Changes to a minibinder against lipoate-protein ligase

The target is lipoate-protein ligase from Methanosarcinales.

Target sequence: MSRRIGLYKSRGGLIRCEVTLDRDRIRDIILSGDFFLYPEDALIHVTDALYGLSIRSREALVRAIENVYAEYGIISPGCEPADFVSAIRDAIKEENEGVTGEWMSGV

Starting minibinder: MSEEEYRRRFEEIKERLYNVIRERAKESGLPVSDEEIEEYSNQIDRHYYPDLDSMEDNIDEKAEILVDFIKERLEKQ

The predicted pose of the binder on its target:
Amino acid sequence: MSRRIGLYKSRGGLIRCEVTLDRDRIRDIILSGDFFLYPEDALIHVTDALYGLSIRSREALVRAIENVYAEYGIISPGCEPADFVSAIRDAIKEENEGVTGEWMSGV
Amino acid sequence: MSEEEYRRRFEEIKERLYNVIRERAKESGLPVSDEEIEEYSNQIDRHYYPDLDSMEDNIDEKAEILVDFIKERLEKQ
Repeated sequence: MSRRIGLYKSRGGLIRCEVTLDRDRIRDIILSGDFFLYPEDALIHVTDALYGLSIRSREALVRAIENVYAEYGIISPGCEPADFVSAIRDAIKEENEGVTGEWMSGV
Repeated sequence: MSEEEYRRRFEEIKERLYNVIRERAKESGLPVSDEEIEEYSNQIDRHYYPDLDSMEDNIDEKAEILVDFIKERLEKQ
């Protein structure tokens, strides 16, 4: 069981994803970066909504985040729910493996 | 770079971003306080370790995005 790292550059900032899977479901996920996100506890709600979800449906992941945005009045200038999912899908793509992964942190 | 050196540079970049946002907001005549602008600029994620070169290179675009956001929010009142 390995931690996977993905990156996605939104207009509002870089999104970094660290995810651990249980088969095709999200077991643990950490989202970080230099994007704007309000209110202060919004990121907790986003990550809570993702736990246990299947990574096989991009649309379902986006919808889950969209629902949290609507429920908690989340605002992220320059960053959209789809951008977070793009970081997640970057983390789980086998193309990142070759012999090395690519991500902004640590380079 | 040590964690302390990283944090010091990060805070310097955040302060520079705040100043650019503040100046652009005032140039646009937006009725927002310095405290409100500081609050917006300080909400860049606290659980991160961003690439500081990338963050610094994007200050102008980040400021433009946030000023446009504030302007749109005020226009809806």

All structures and binding outcomes here are predictions, with no affinity measurements behind them.

1. L66I/F69I gives a predicted loss against the starting design. In the binder's third helix, L66 lies against target F36, and F69 covers target I75 and P77. The variant cannot be placed reliably on the target. Isoleucine keeps both positions hydrophobic, so shape or reach may be what matters.

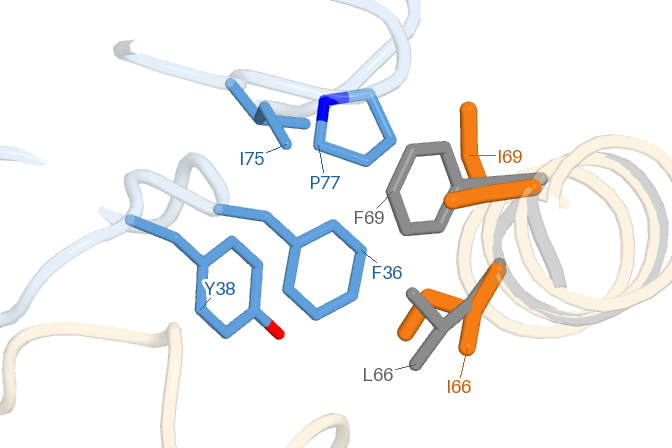
L66I/F69I overlaid on the earlier pose near target F36, I75 and P77, with old side chains gray, new ones orange and target residues blue. Dashes in these pictures mark polar contacts in a single prediction; the text counts only contacts that most of the models share.

2. With H47L/K62V/I65W, computed binding goes down, and no dependable pose emerges. Binder H47, in a loop, has no stable contact to lose, but K62 in the third helix hydrogen-bonds to the backbone of target G12 and D34 and forms a salt bridge with D34. Valine can do neither. Tryptophan may also crowd the space I65 occupies against target R11, P77 and G78.

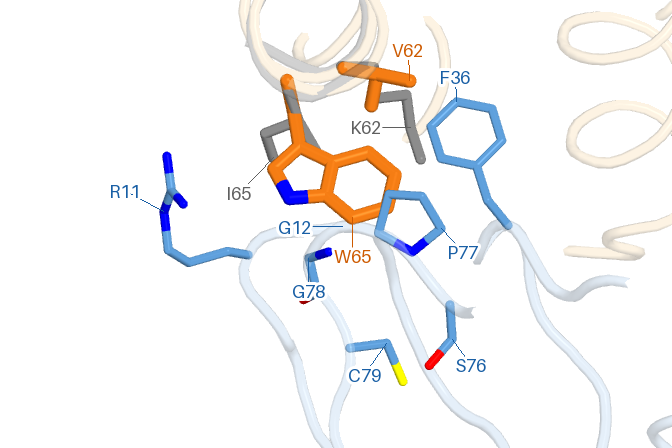
K62V/I65W overlaid on the earlier pose near target R11, G12, F36 and P77.

3. D45P/I65V improves the modelled interface and becomes the working design. Loop residue D45 has no lasting contact, whereas proline meets target E40. The smaller V65 keeps target R11 and P77 and exchanges G78 for G12. The binder resettles, bringing its L17 and Q43 against target F36 and pairing the Q43 backbone with target L37. Either change could drive this.

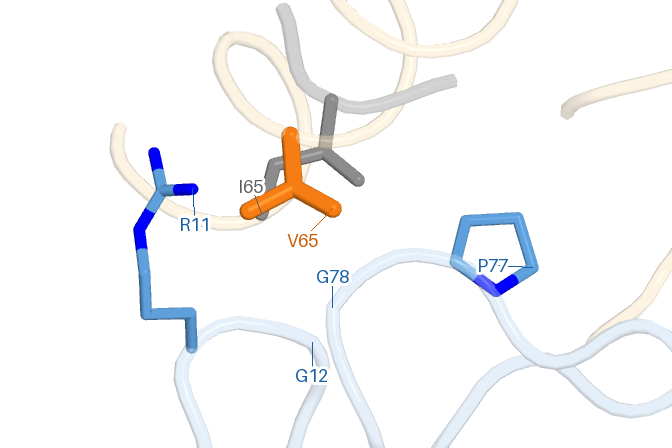
I65V beside target R11, G12, P77 and G78.

4. Predicted affinity increases with P45Y/R46G/D51H, and all three loop changes are kept. Y45 trades proline's contact with target E40 for one with F36, while G46 only grazes target L37. D51 merely brushes target L14 and D34, but histidine lies against R16, S32 and G33; removing an acid near target D34 may also help. Binder Y48 gains a hydrogen bond to the target F35 backbone and N58 one to target K9, although Q43 loses its backbone pairing.

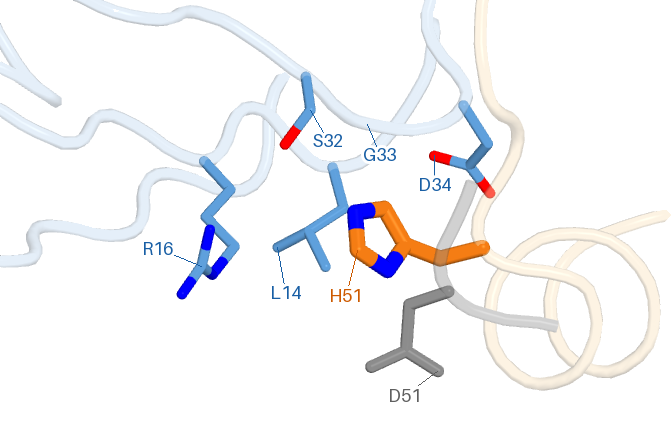
D51H among target L14, R16, S32, G33 and D34.

5. L17V/G46L/K62R/E64L brings a large predicted loss. V17, in the first helix, still reaches target F36, L46 meets target D34, and L64 loses a faint contact with target R11. R62 forms a salt bridge with target D34 but lacks lysine's hydrogen bond to the G12 backbone. The binder moves, pulling I44 off target P77 and Y45 off F36, which suggests that the new contacts do not make up for a displaced loop.

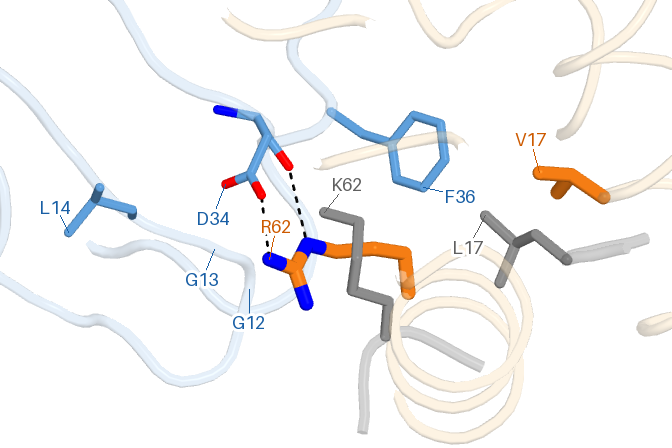
L17V/K62R near target G12, G13, D34 and F36.

6. The modelled interface deteriorates sharply with L17R/Y48E/E64D. R17 gives up leucine's contact with target F36, and D64 no longer brushes target R11. E48 replaces tyrosine's packing and hydrogen bond at target F35 with a salt bridge to R16, but also sits near the like-charged target E18. Binder I44 and Y45 both leave F36 as the pose changes, so lost hydrophobic contact is a plausible cause.

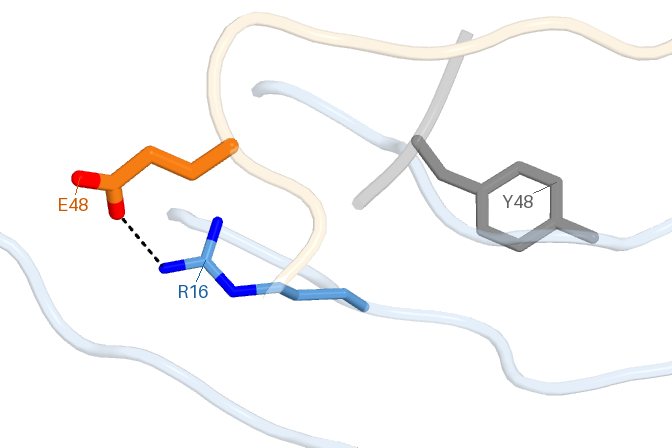
Y48E beside target R16, with the old binder overlaid on the new pose.

7. I44P/H47E/Y48A/K62H is far inferior by the score. In the loop, P44 abandons target F36 and P77 for E40, E47 loses histidine's hydrogen bond to that glutamate, and A48 lets go of target F35. H62 still touches target D34 and F36, but without lysine's hydrogen bonds to the backbone. So much is removed from the repositioned binder that no single change can be blamed.

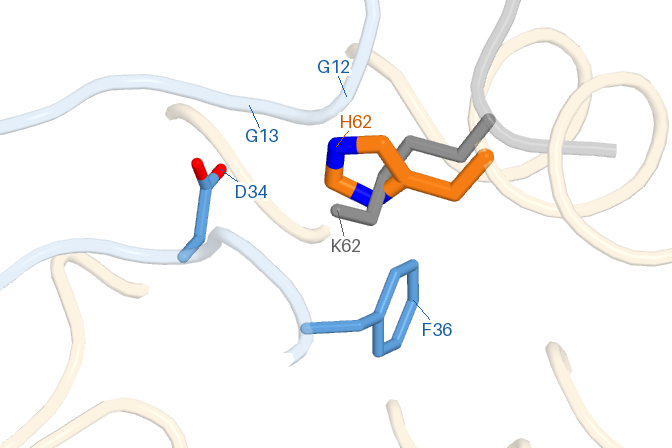
K62H near target G12, G13, D34 and F36.

8. Predicted affinity decreases with Y48A/Y49A. Y48 packs against target F35 and bonds to its backbone, while Y49 only skims target G33; neither alanine holds a contact. The binder slips, with I44 leaving target P77 and P50 leaving target D34. One or both tyrosines appear to support this arrangement of the loop.

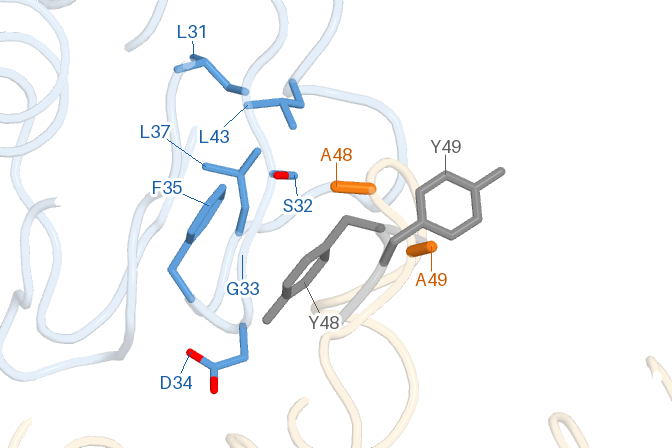
Y48A/Y49A beside target S32, G33, F35 and L43.

9. Computed binding goes down steeply with Y48N/E61G/K62R/L66M. N48 loses target F35, and G61 loses a salt bridge to target K9 while probably loosening the third helix. R62 pairs with the charge of target D34 but drops the backbone hydrogen bonds, and M66 keeps target F36 but not P77. The pose moves too, and the conservative-looking changes reproduce only part of what the original side chains do.

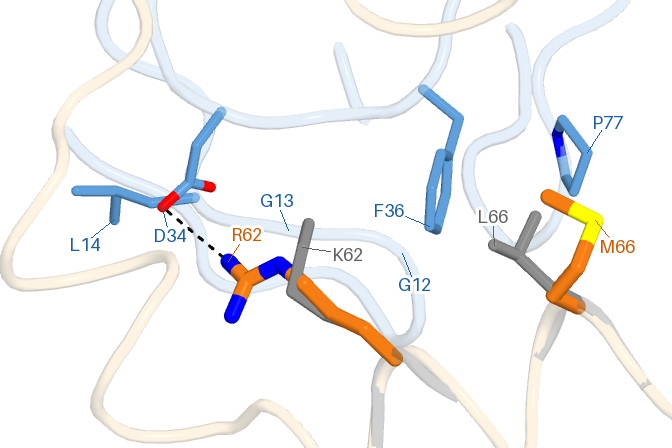
K62R/L66M near target G12, D34, F36 and P77.

10. S54Q/V65Y produces a large predicted loss, leaving no trustworthy pose. In the working design, S54 of the third helix hydrogen-bonds to target D34, and V65 nestles among target R11, G12, F36 and P77. Both replacements are larger and may not fit where the helix approaches the target so closely.

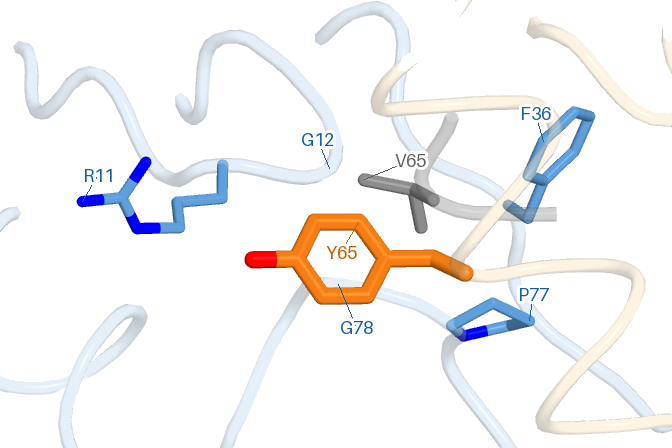
V65Y among target R11, G12, F36, P77 and G78.

11. E39K/Q43N is superior by the score and becomes the working design. Both changes lie in the second helix. K39 gains a glancing contact with target Y38, and N43 touches that ring as lightly as glutamine does. Binder N58 actually loses its hydrogen bond to target K9, so the contacts do not explain the gain.

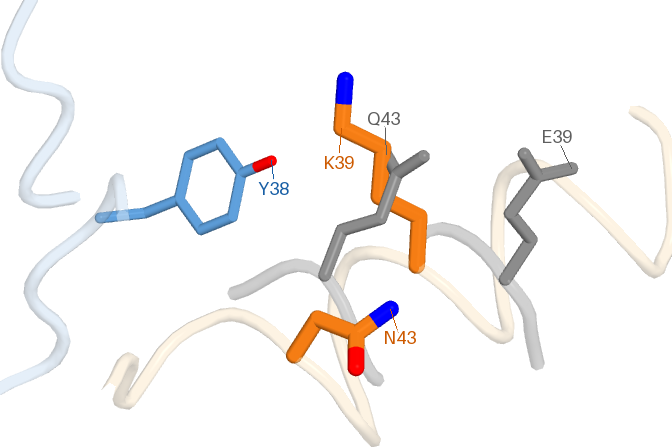
E39K/Q43N beside target Y38.

12. The modelled interface deteriorates with Y45F/Y48F. In the current model, Y45 hydrogen-bonds to the backbone of target D34, and Y48 to that of target F35. Phenylalanine lacks the hydroxyl, and both rings also change partners: F45 leaves target F36 and only skims its neighbours, while F48 moves from target F35 and L43 to R16. One or both hydroxyls probably help position this version of the loop.

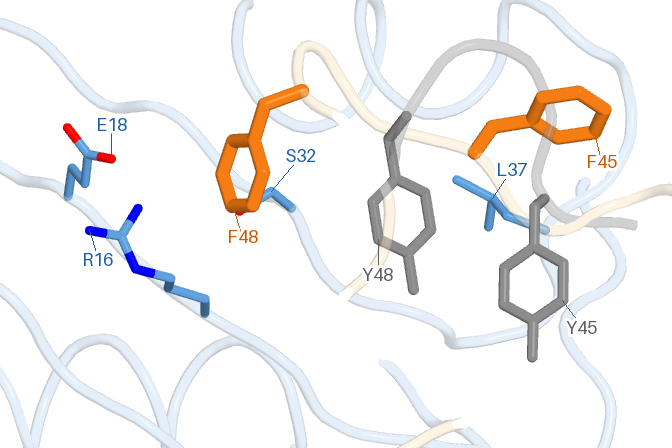
Y45F/Y48F near target R16, E18, S32 and L37, with the old binder overlaid on the new pose.

13. L17V/Y40F/H47P/Y48A gives a large predicted gain and is carried forward. V17 loses target F36, A48 loses target F35 and L43, and F40 in the second helix only grazes target P77. However, P47 leaves histidine's partner, target E40, to lie along S32, G33 and F35. In the new pose, binder G46 pairs backbone to backbone with F35, and I44 reaches target I75. Proline may set a loop shape that makes Y48 dispensable, though its effect is not isolated. L17V and Y48A both appear in earlier losing variants, so their context evidently matters.

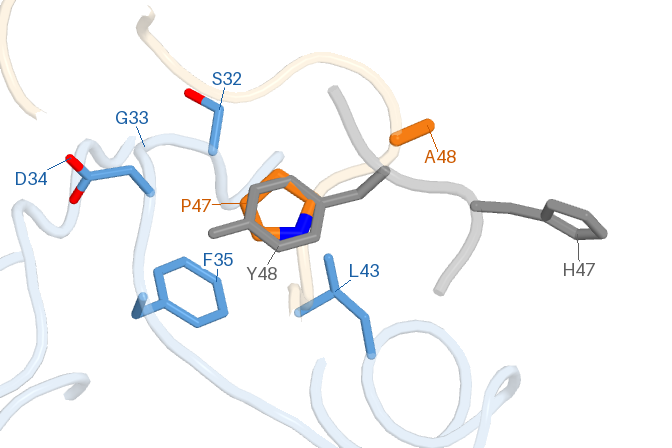
H47P/Y48A along target S32, G33, D34 and F35, with the old binder overlaid on the new pose.

14. Predicted affinity decreases sharply with M55H/E61I/D68N, and the binder has no well-defined placement. All three changes are in the third helix. M55 rests against target D34 and bonds to it through its own backbone, E61 brushes target R11, and D68 forms a salt bridge with R11. Neutralizing both acids near that arginine may be costly, as may a rigid ring at 55.

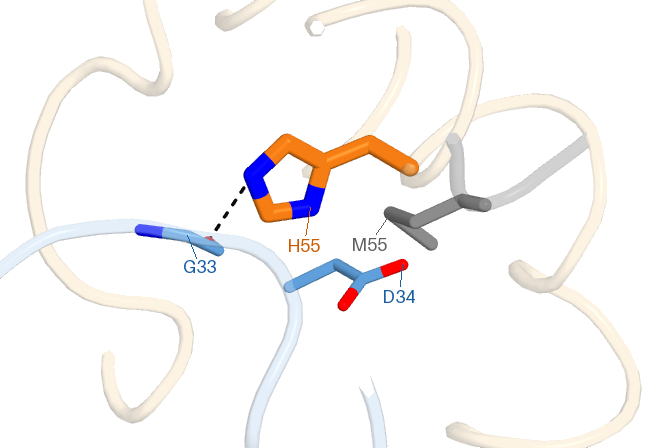
M55H beside target G33 and D34.

15. G46L/K62E/E64K/F69Y is much inferior by the score and yields no reliable pose. E62 would put an acid where lysine pairs with target D34, and K64 a positive charge near target R11. Leucine may hinder the backbone pairing of G46 with target F35, while Y69 adds a hydroxyl by the nonpolar target I75 and P77. Any of these could contribute.

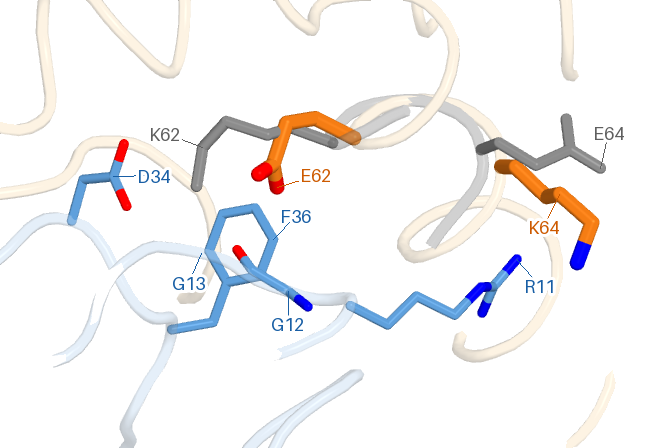
K62E/E64K overlaid on the earlier pose near target R11, G12, D34 and F36.

16. With P47I/F69E, computed binding goes down a long way and the placement becomes uncertain. Isoleucine removes the backbone constraint of the proline lying along target S32, G33 and F35. Glutamate replaces the ring covering target I75 and P77 with a charge, a poor chemical match for that surface.

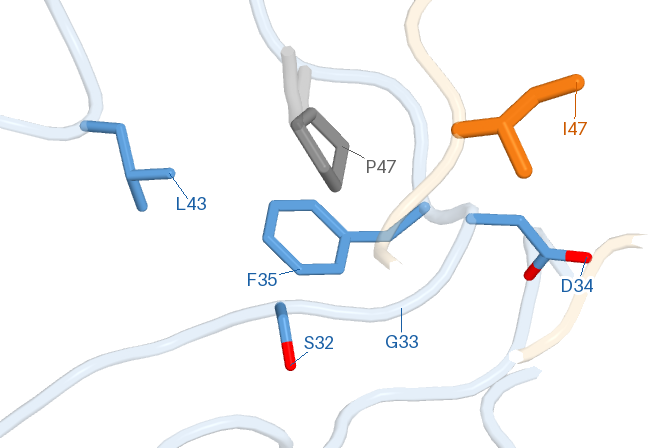
P47I overlaid on the earlier pose near target S32, G33, D34 and F35.

17. P50F/V65I/F69L causes a large predicted loss, again without a credible pose. Loop residue P50 rests against target D34, where phenylalanine would add bulk and free the backbone. L69 may cover target I75 and P77 less well than a ring. Isoleucine at 65 is accommodated in the starting design, so it is hard to blame alone.

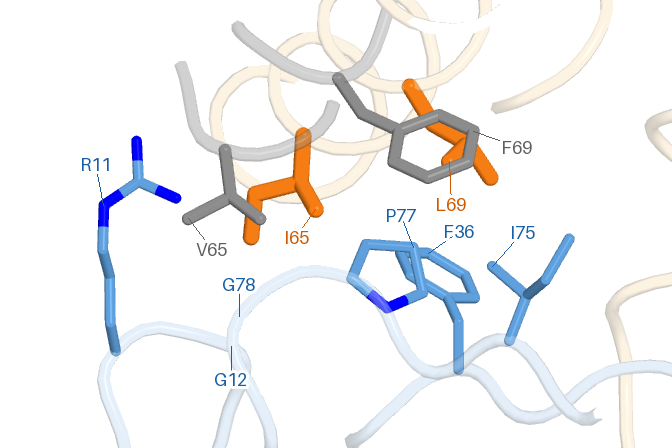
V65I/F69L near target R11, G12, F36, I75 and P77.

18. The modelled interface deteriorates greatly with E11R/E12S/Y45P. Binder positions 11 and 12, in the first helix, make no lasting target contact before or after. P45 touches target F35 instead of F36, and as the binder moves, I44 loses target Y38, I75 and its backbone bond to L37. Proline at 45 is part of the gain in variant 3, but may not suit the loop as since remodelled.

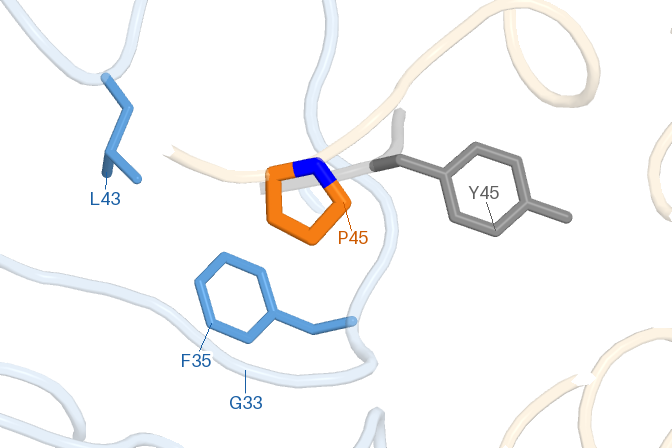
Y45P near target G33, F35 and L43.

19. Y45F/P47L/E61Q/V65L lowers predicted affinity markedly. F45 retains target F36, and Q61 still brushes target R11. L47, however, leaves target S32, G33 and F35 and only grazes L43, while L65 loses target R11 and F36 and reaches G78. The binder is displaced and the backbone bond from G46 to target F35 disappears, consistent with proline shaping the loop, though the larger L65 could also contribute.

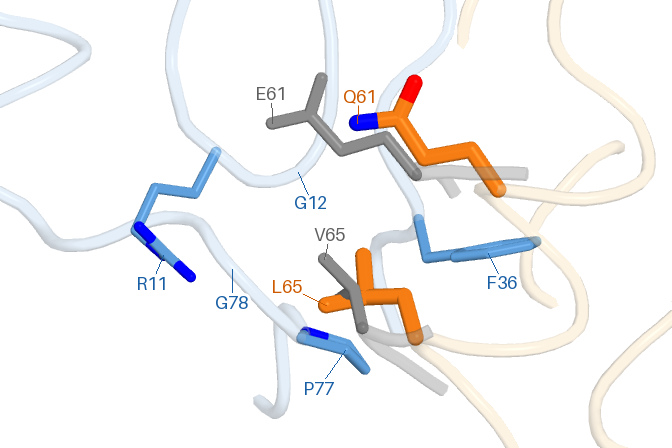
E61Q/V65L near target R11, G12, F36, P77 and G78.

The best design overall is variant 13, which accumulates the changes kept from variants 3, 4 and 11. It is far superior to the start by the score, and its interface is modelled with confidence.

Final minibinder: MSEEEYRRRFEEIKERVYNVIRERAKESGLPVSDEEIEKFSNNIYGPAYPHLDSMEDNIDEKAEVLVDFIKERLEKQ

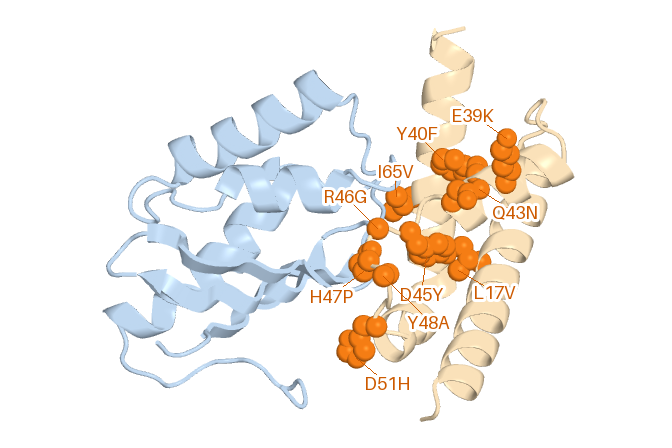
The final complex, with the target pale blue, the binder pale orange and side chains that differ from the start as orange spheres.

What the predictions favor on this target is a binder loop that follows target residues S32 to Y38, with a helix alongside. Since every variant combines changes, the preferences at individual positions are inferences. In the loop, the backbones of binder I44, G46 and H51 pair with those of target L37, F35 and G33. The favored pattern has hydrophobic I44 against target F36, Y38, I75 and P77, aromatic Y45 on F36, glycine at 46, and prolines at 47 and 50. With that loop, alanine suffices at 48.

In the third helix, the predictions favor lysine at 62, which meets both the charge of target D34 and the backbone of G12 and D34. Small, polar S54 and the backbone of M55 also bond to D34, and acidic D68 pairs with target R11. The hydrophobic surface around target F36, I75 and P77 is best served by compact V65, L66 and the ring of F69. The models argue against replacing K62, even with arginine, replacing F69, putting bulky residues at 65, or exchanging G46 or P47 for branched side chains.